User: What chemical problem does this site pose for a nanobody? The target is an outer membrane lipoprotein BamD-like domain-containing protein from unclassified Elusimicrobiota.

Target sequence: MRNFFLALALFIGAMVWLRDWAATGKMDNFIAAREDPDATPAVLDLLARMHDTFGEDELAVHYAKWLIRDYPGWKGEDRTRYRLGLKYEGMGRRDLAKEQFDVLKDSFTHTNYGKLGRIKSDSYRY

Starting nanobody: EVQLVESGGGLVQAGGSLRLSCVASGITVADVALAWYRQPPGNERDWVATIGRKYIYYADSVKGRFTVSRDNAKNTLYLQMNSLEPEDTATYYCWDRDNQIWGQGTLVTVSS

This is the structural model for those sequences.
């Protein structure tokens, strides 16, 4: 019981700290100071996924867009674009979601996320 | 209007080298993410390499043999292909990811 409550308190404290760092821009400064073509996009992807999980839409979008802007061609780009498209859908931004799914359909034809993006793109008939 | 025109394709012997060019108009090559794709005869288009503002990524099948570069003065993207193999035979396309514009392609044939 005591160890469970201590672990929960440490987890909550870590999550609050991480959110404060991201929200104040300290996380962004830390990332930018240590840029690496393989590690940095992995960290941005992780941050986007974590903020998405906790319902922090603006931060999730911020880190996903940073990855896509600065690291086109990174191995996880297709997953990041797909999750960004879904996030935009949940935010009611169908136009921005379609944009991400169209890139997946056209540029990532051989990947699982490219195939998922094609399904989404095809559902957006105009 | 954005246009991409590939050139430099041809017939080359296995082990040889070839440099492809992609001349752009309507965009500045330094400002956009550009990519090389290839389509082997009878197959789907495969990703080869992407050049962003800061970093270049290569497909594993070409890593170490192919090099992407650009000449901003000529607004041109290059693909230097070394140690060519018959499996590299394909039509090579330049692609502007930001505008979703494809070039017309240039054929590379590698003979054994």
């Amino acid at each position: 019981m005591r160890n469970f409550f201590l672990a929960l308190a440490l987890f909550i404290g870590a999550m609050v700290w991480l959110r404060d760092w991201a929200a104040t821009g300290k996380m962004d400064n830390f990332i930018a100071a240590r840029e690496d073509p393989d590690a940095t996009p992995a960290v941005l992807d992780l941050l986007a996924r974590m903020h998405d999980t906790f319902g922090e839409d603006e931060l999730a979008v911020h880190y996903a867009k940073w990855l896509i802007r600065d690291y086109p061609g990174w191995k996880g780009e297709d997953r990041t674009r797909y999750r960004l498209g879904l996030k935009y859908e949940g935010m009611g931004r169908r136009d921005l979601a379609k944009e991400q799914f169209d890139v997946l359909k056209d540029s990532f034809t051989h990947t699982n996320y490219g195939k998922l993006g094609r399904i989404k793109s095809d559902s957006y008939r105009y | 209007e954005v246009q991409l025109v590939e050139s430099g394709g041809g017939l080359v012997q296995a082990g040889g080298s070839l440099r492809l060019s992609c001349v752009a108009s309507g965009i500045t090559v330094a400002d956009v993410a550009l990519a090389w794709y290839r389509q082997p005869p009878g197959n789907e288009r495969d990703w080869v390499a992407t050049i962003g503002r800061k970093y270049i990524y290569y497909a594993d099948s070409v890593k170490g043999r192919f090099t992407v570069s650009r000449d901003n003065a000529k607004n041109t993207l290059y693909l230097q292909m070394n140690s060519l193999e018959p499996e590299d035979t394909a039509t090579y396309y330049c692609w502007d990811r930001d505008n979703q514009i494809w070039g017309q392609g240039t054929l590379v044939t590698v003979s054994s």

Model: The site mixes acidic side chains and arginines with loops bearing prolines and aromatic rings, so a binder must accommodate both charged and nonpolar surface. All structures and outcomes here are computed predictions, untested by experiment. Numbering is sequential along each chain, with no antibody scheme. Each change is made to the reference, the best binder so far.

User: Binder Y55, in CDR2, rests against target P37 and Y71. Is Y55F predicted to strengthen or weaken binding?

Model: Neither; predicted binding stays about the same, and the reference stands. Phenylalanine keeps both contacts and adds target E35 and D36, while binder T50 loses target G73. The hydroxyl seems dispensable.

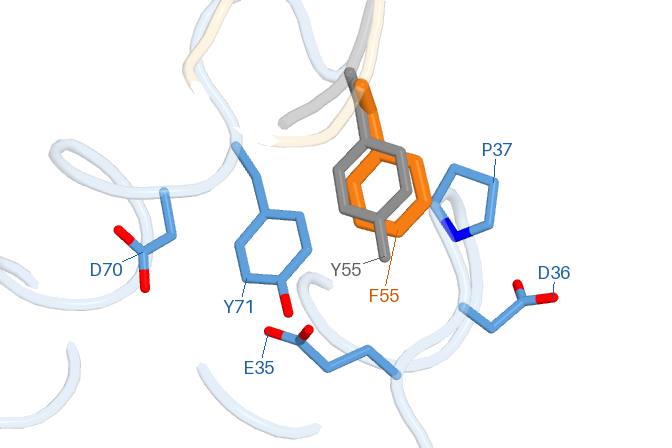
Y55F near target E35, D36, P37 and Y71, with the old side chain gray, the new one orange and target residues blue. Each close-up shows one of several predicted models, with close polar atoms joined by dashes; some don't hold up in repeat predictions, and the text doesn't count them.

User: Would Y55K, putting a flexible cation against target P37 and Y71, be preferred over the reference?

Model: No, the reference is predicted to bind better. The variant has no reliable pose, so ring loss is only a plausible cause.

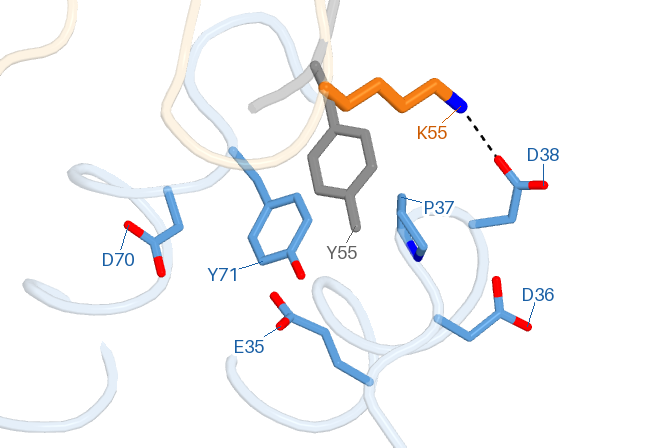
Y55K near target P37, D38 and Y71.

User: Classify Y55V, at that same spot, as affinity-enhancing, affinity-reducing or neutral.

Model: Affinity-reducing, by prediction, and its placement is uncertain. Valine is nonpolar but perhaps too short to replace the ring, so Y55 stays.

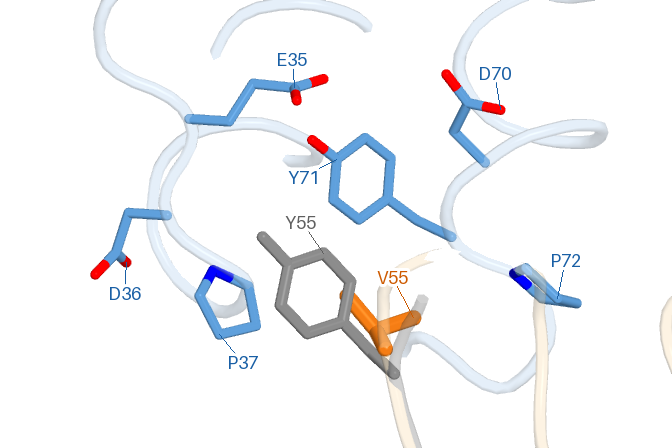
Y55V near target P37, Y71 and P72.

User: Binder A33, in CDR1, touches target P72. Is predicted binding better with A33I?

Model: Yes, better, and this variant becomes the reference. Isoleucine also touches P72, probably covering more of its nonpolar ring. Binder R53 loses both its salt bridge to target D70 and its proximity to the like-charged target R69.

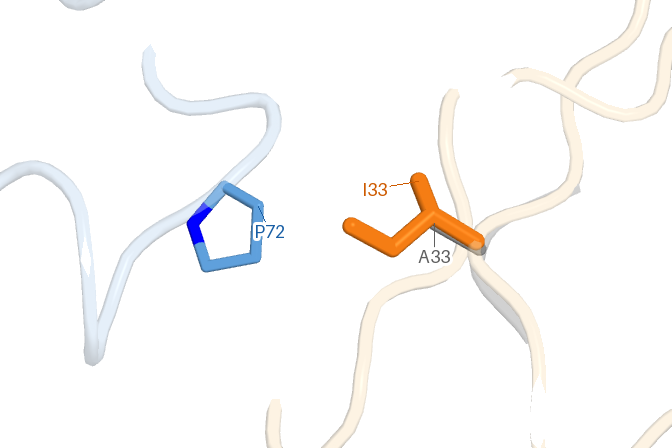
A33I beside target P72, with the old binder laid onto the new pose.

User: Binder Y57, in CDR2, hydrogen-bonds to the target's P37 backbone and lies against P37, P72, G73 and W74. Does Y57I strengthen or weaken predicted binding?

Model: It is predicted to weaken it greatly, so Y57 stays. No dependable pose emerges, but isoleucine has neither a flat ring nor a hydrogen-bonding side chain, which may explain the loss.

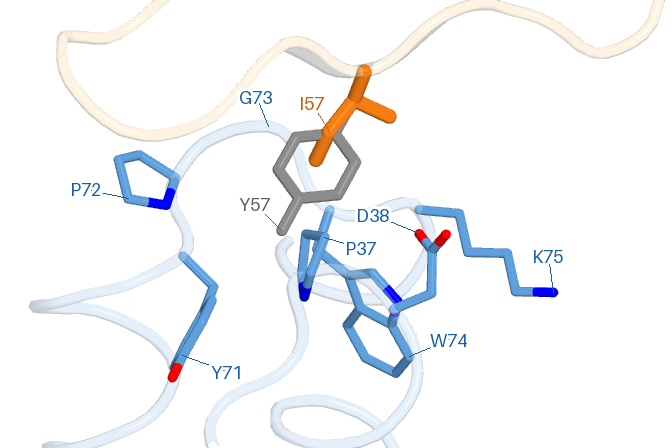
Y57I laid onto the earlier pose, near target P37, P72, G73 and W74.

User: Binder I33 sits on target P72. Would I33S be preferred?

Model: No, the predictions favor the reference. The pose is uncertain; small, polar serine presumably offers proline little to pack against.

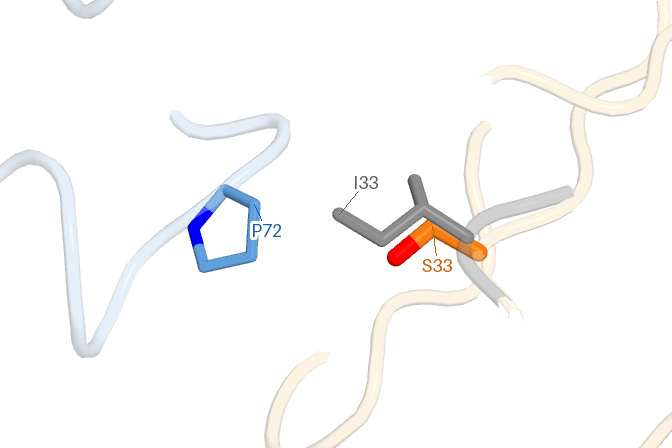
I33S laid onto the earlier pose, beside target P72.

User: Binder Q100, in CDR3, touches target D106. How would you classify Q100R?

Model: As affinity-enhancing in the prediction, so it joins A33I in the reference. Arginine forms a salt bridge with D106, and this charge pairing likely accounts for the gain, even though binder R53 again approaches target R69.

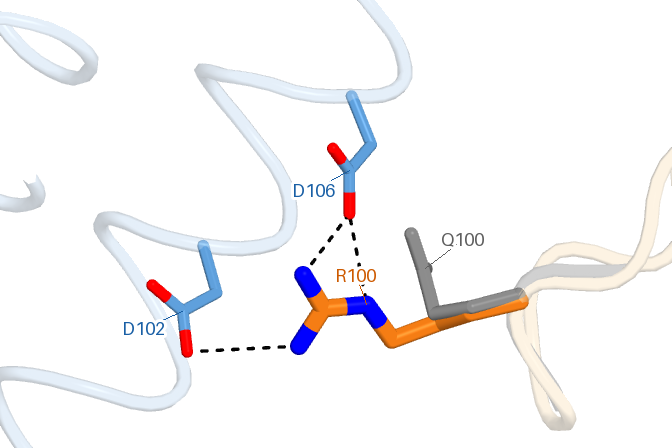
Q100R near target D102 and D106, with the old binder laid onto the new pose.

User: In this reference, binder Y55 touches target E35, P37 and Y71. Does Y55K improve predicted binding here?

Model: No, it is far worse, and Y55 stays. Lysine keeps P37 and pairs with target D38, but gives up E35 and Y71. Binder K54 gains contacts with target D70 and Y71, while binder Y57 loses its hydrogen bond and packing with P37. The new salt bridge apparently cannot compensate for the lost ring and its unsettled neighbor.

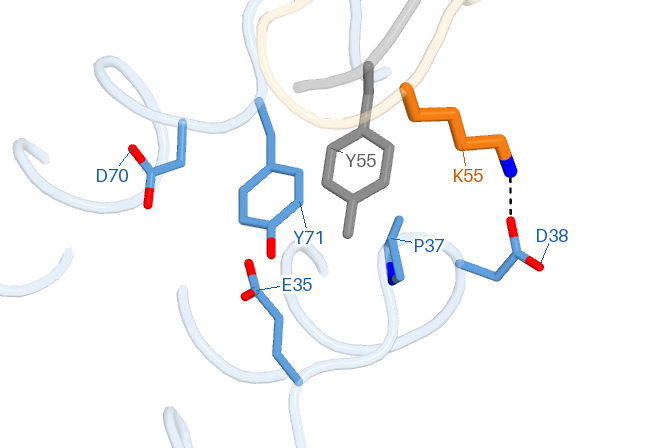
Y55K near target E35, P37, D38 and Y71.

User: I33G removes the binder side chain lying on target P72. Is it predicted to strengthen or weaken binding?

Model: Predicted to weaken it, so I33 stays. Glycine makes no lasting target contact. Together with alanine and serine, it suggests that nonpolar bulk matters here.

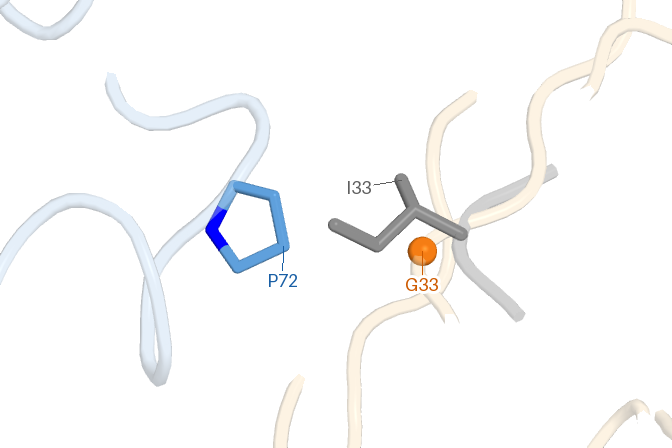
I33G beside target P72.

User: Binder Y57 now touches target P37 and Y71 through W74, and hydrogen-bonds to the P37 backbone. Would Y57F be preferred?

Model: No, the reference is expected to bind better. Phenylalanine still lies along Y71 through W74 but loses P37 altogether. Since only the hydroxyl is removed, its hydrogen bond probably contributes.

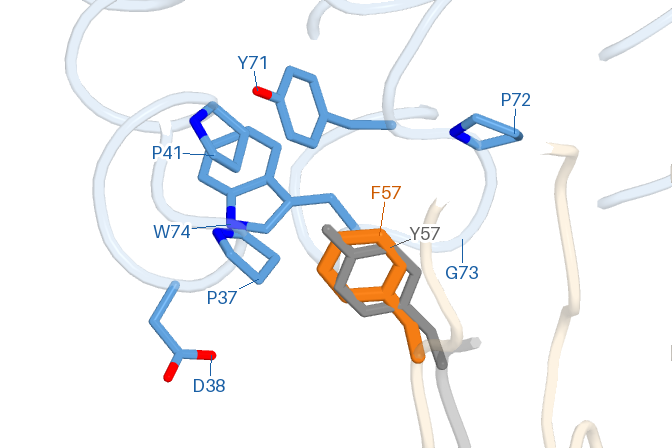
Y57F near target P37, Y71, P72, G73 and W74.

User: Binder K54, in CDR2, forms a salt bridge with target E35. How does K54R classify?

Model: Neutral in predicted affinity, so K54 stays. Arginine pairs with both E35 and target D70, yet the extra bridge brings no clear benefit. Either cation seems to serve.

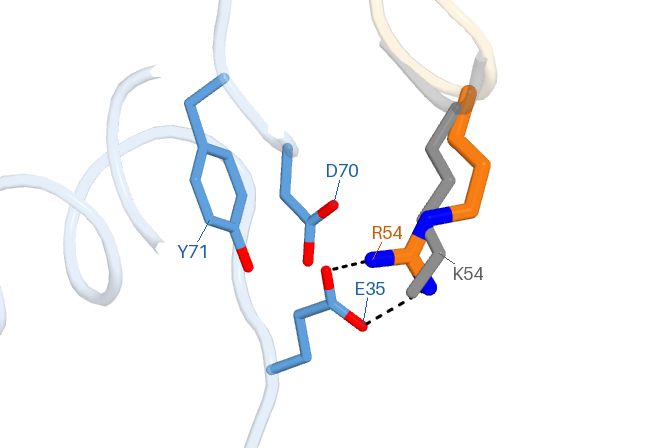
K54R near target E35 and D70.

User: Is predicted binding better with Y57L, which replaces the binder tyrosine spanning target P37 and Y71 through W74?

Model: No, far worse, and the reference stands. The variant cannot be placed with confidence. As with isoleucine, hydrophobicity alone seems insufficient.

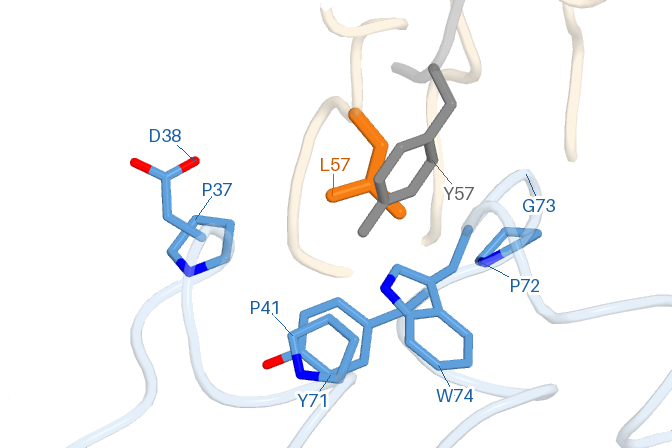
Y57L near target P37, Y71, P72 and W74.

User: Binder R53, in CDR2, pairs with target D70 but sits close to target R69. Does R53E strengthen or weaken predicted binding?

Model: Neither; predicted binding is about the same, so R53 stays. Glutamate finds no steady partner on the target. Losing an attraction and a repulsion together may roughly cancel out.

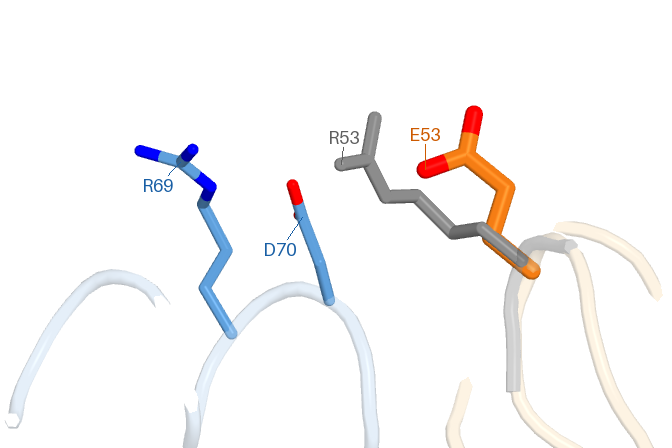
R53E near target R69 and D70.

User: Binder W95, in CDR3, rests against target D106. Would W95H be preferred over the reference?

Model: Yes, it is predicted to bind far better and becomes the reference. Histidine hydrogen-bonds to target S107, and binder K54 gains packing against target D70. A smaller, more polar ring probably suits this aspartate and serine surface better than bulky tryptophan.

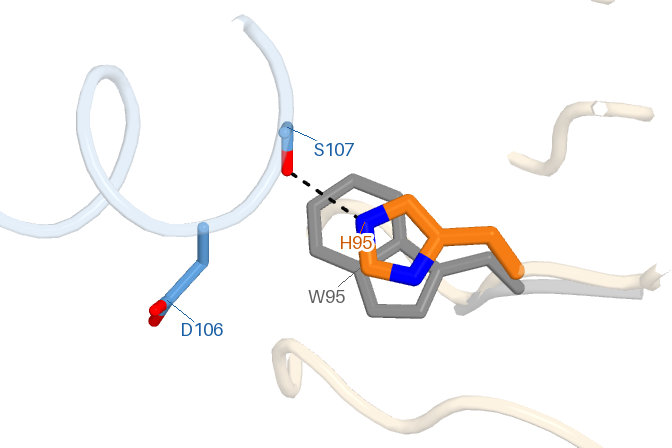
W95H near target D106 and S107.

User: Binder R97, in CDR3, pairs with target E77, lies near target R81 and touches target F108. How would you classify R97M?

Model: Predicted to be neutral, so R97 stays. Methionine keeps only the F108 contact. The lost salt bridge may be offset by relief from R81's like charge.

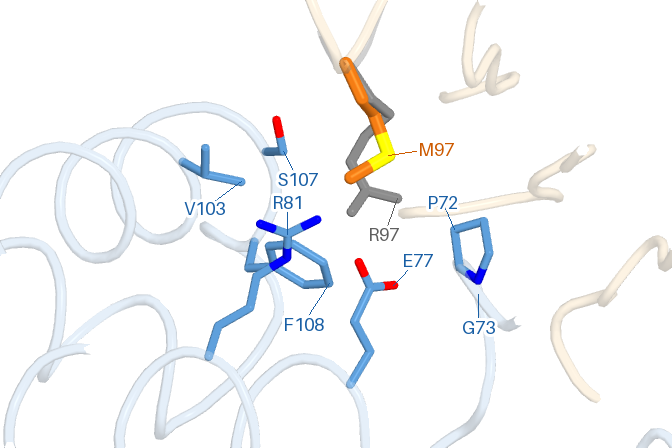
R97M near target E77, R81 and F108.

User: Binder Y57 still hydrogen-bonds to target P37 and packs against it and Y71 through W74. Is predicted binding better with Y57Q?

Model: No, far worse, so Y57 stays. Glutamine keeps the hydrogen bond, G73 and W74, but loses packing with P37, Y71 and P72. Elsewhere, binder W47 and R97 gain contacts, but binder K54 and Y55 lose packing on target E35, and binder R100 loses a salt bridge to target D102. The hydrogen bond seems inadequate without the ring.

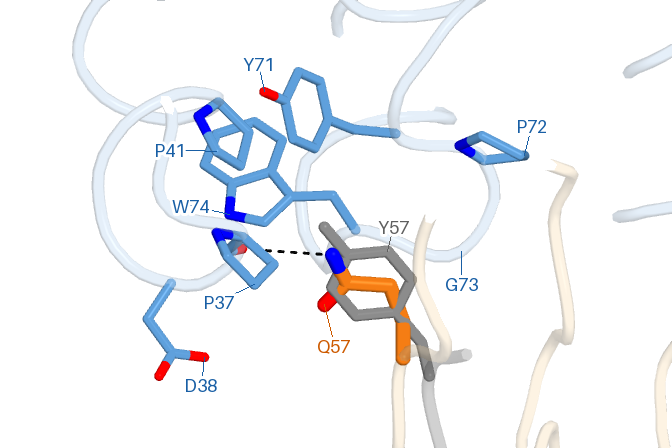
Y57Q near target P37, Y71, P72, G73 and W74.

User: Is Y57R, replacing that same tyrosine, predicted to strengthen or weaken binding?

Model: Predicted to weaken it greatly, and the reference stands. Arginine keeps the backbone hydrogen bond, G73 and W74, and adds a salt bridge to target D38. However, it gives up the same packing as glutamine, and binder T50 loses target G73. Charge appears to be a poor substitute for aromatic contact here.

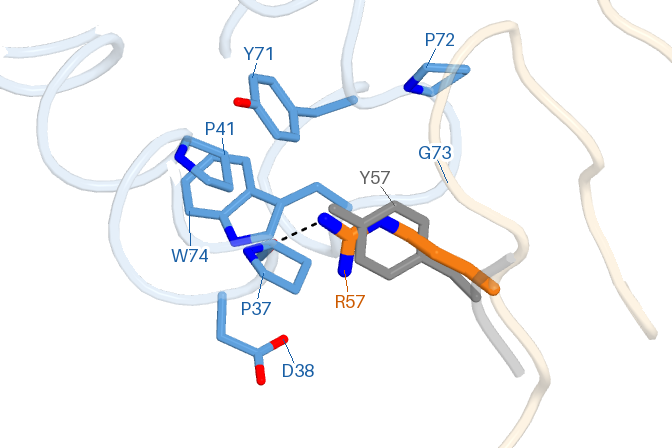
Y57R near target P37, D38, G73 and W74.

User: Which design comes out best overall?

Model: The one carrying A33I, Q100R and W95H. It is predicted to bind far better than the starting nanobody, with a confidently modelled interface.

Final sequence: EVQLVESGGGLVQAGGSLRLSCVASGITVADVILAWYRQPPGNERDWVATIGRKYIYYADSVKGRFTVSRDNAKNTLYLQMNSLEPEDTATYYCHDRDNRIWGQGTLVTVSS

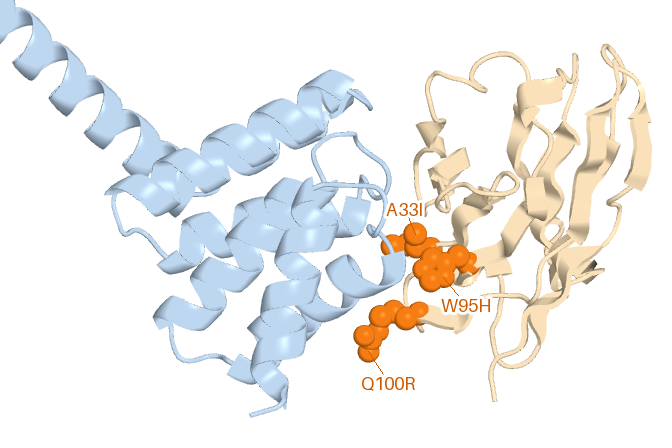
The final complex, with the target pale blue, the binder pale orange and side chains that differ from the start as orange spheres.

User: What does this target want from a binder?

Model: The predictions favor close packing around target P37 and the Y71 to W74 loop. That means tyrosine at binder position 57, supplying both ring and hydroxyl, an aromatic ring at 55, and a bulky nonpolar side chain such as isoleucine at 33, against target P72.

On the polar patch, they favor histidine at binder 95, hydrogen-bonding to target S107, and arginine at 100, pairing with target D102 and D106. Either lysine or arginine suits binder 54, beside target E35 and D70. Binder 53 and 97, each facing mixed charges, tolerate the changes tried. Binder Y37, W47 and T50 also touch the target, but no variant tests them.

The predictions argue against small residues at 33, tryptophan at 95, and giving up the ring at 55 or 57, even for a salt bridge to target D38.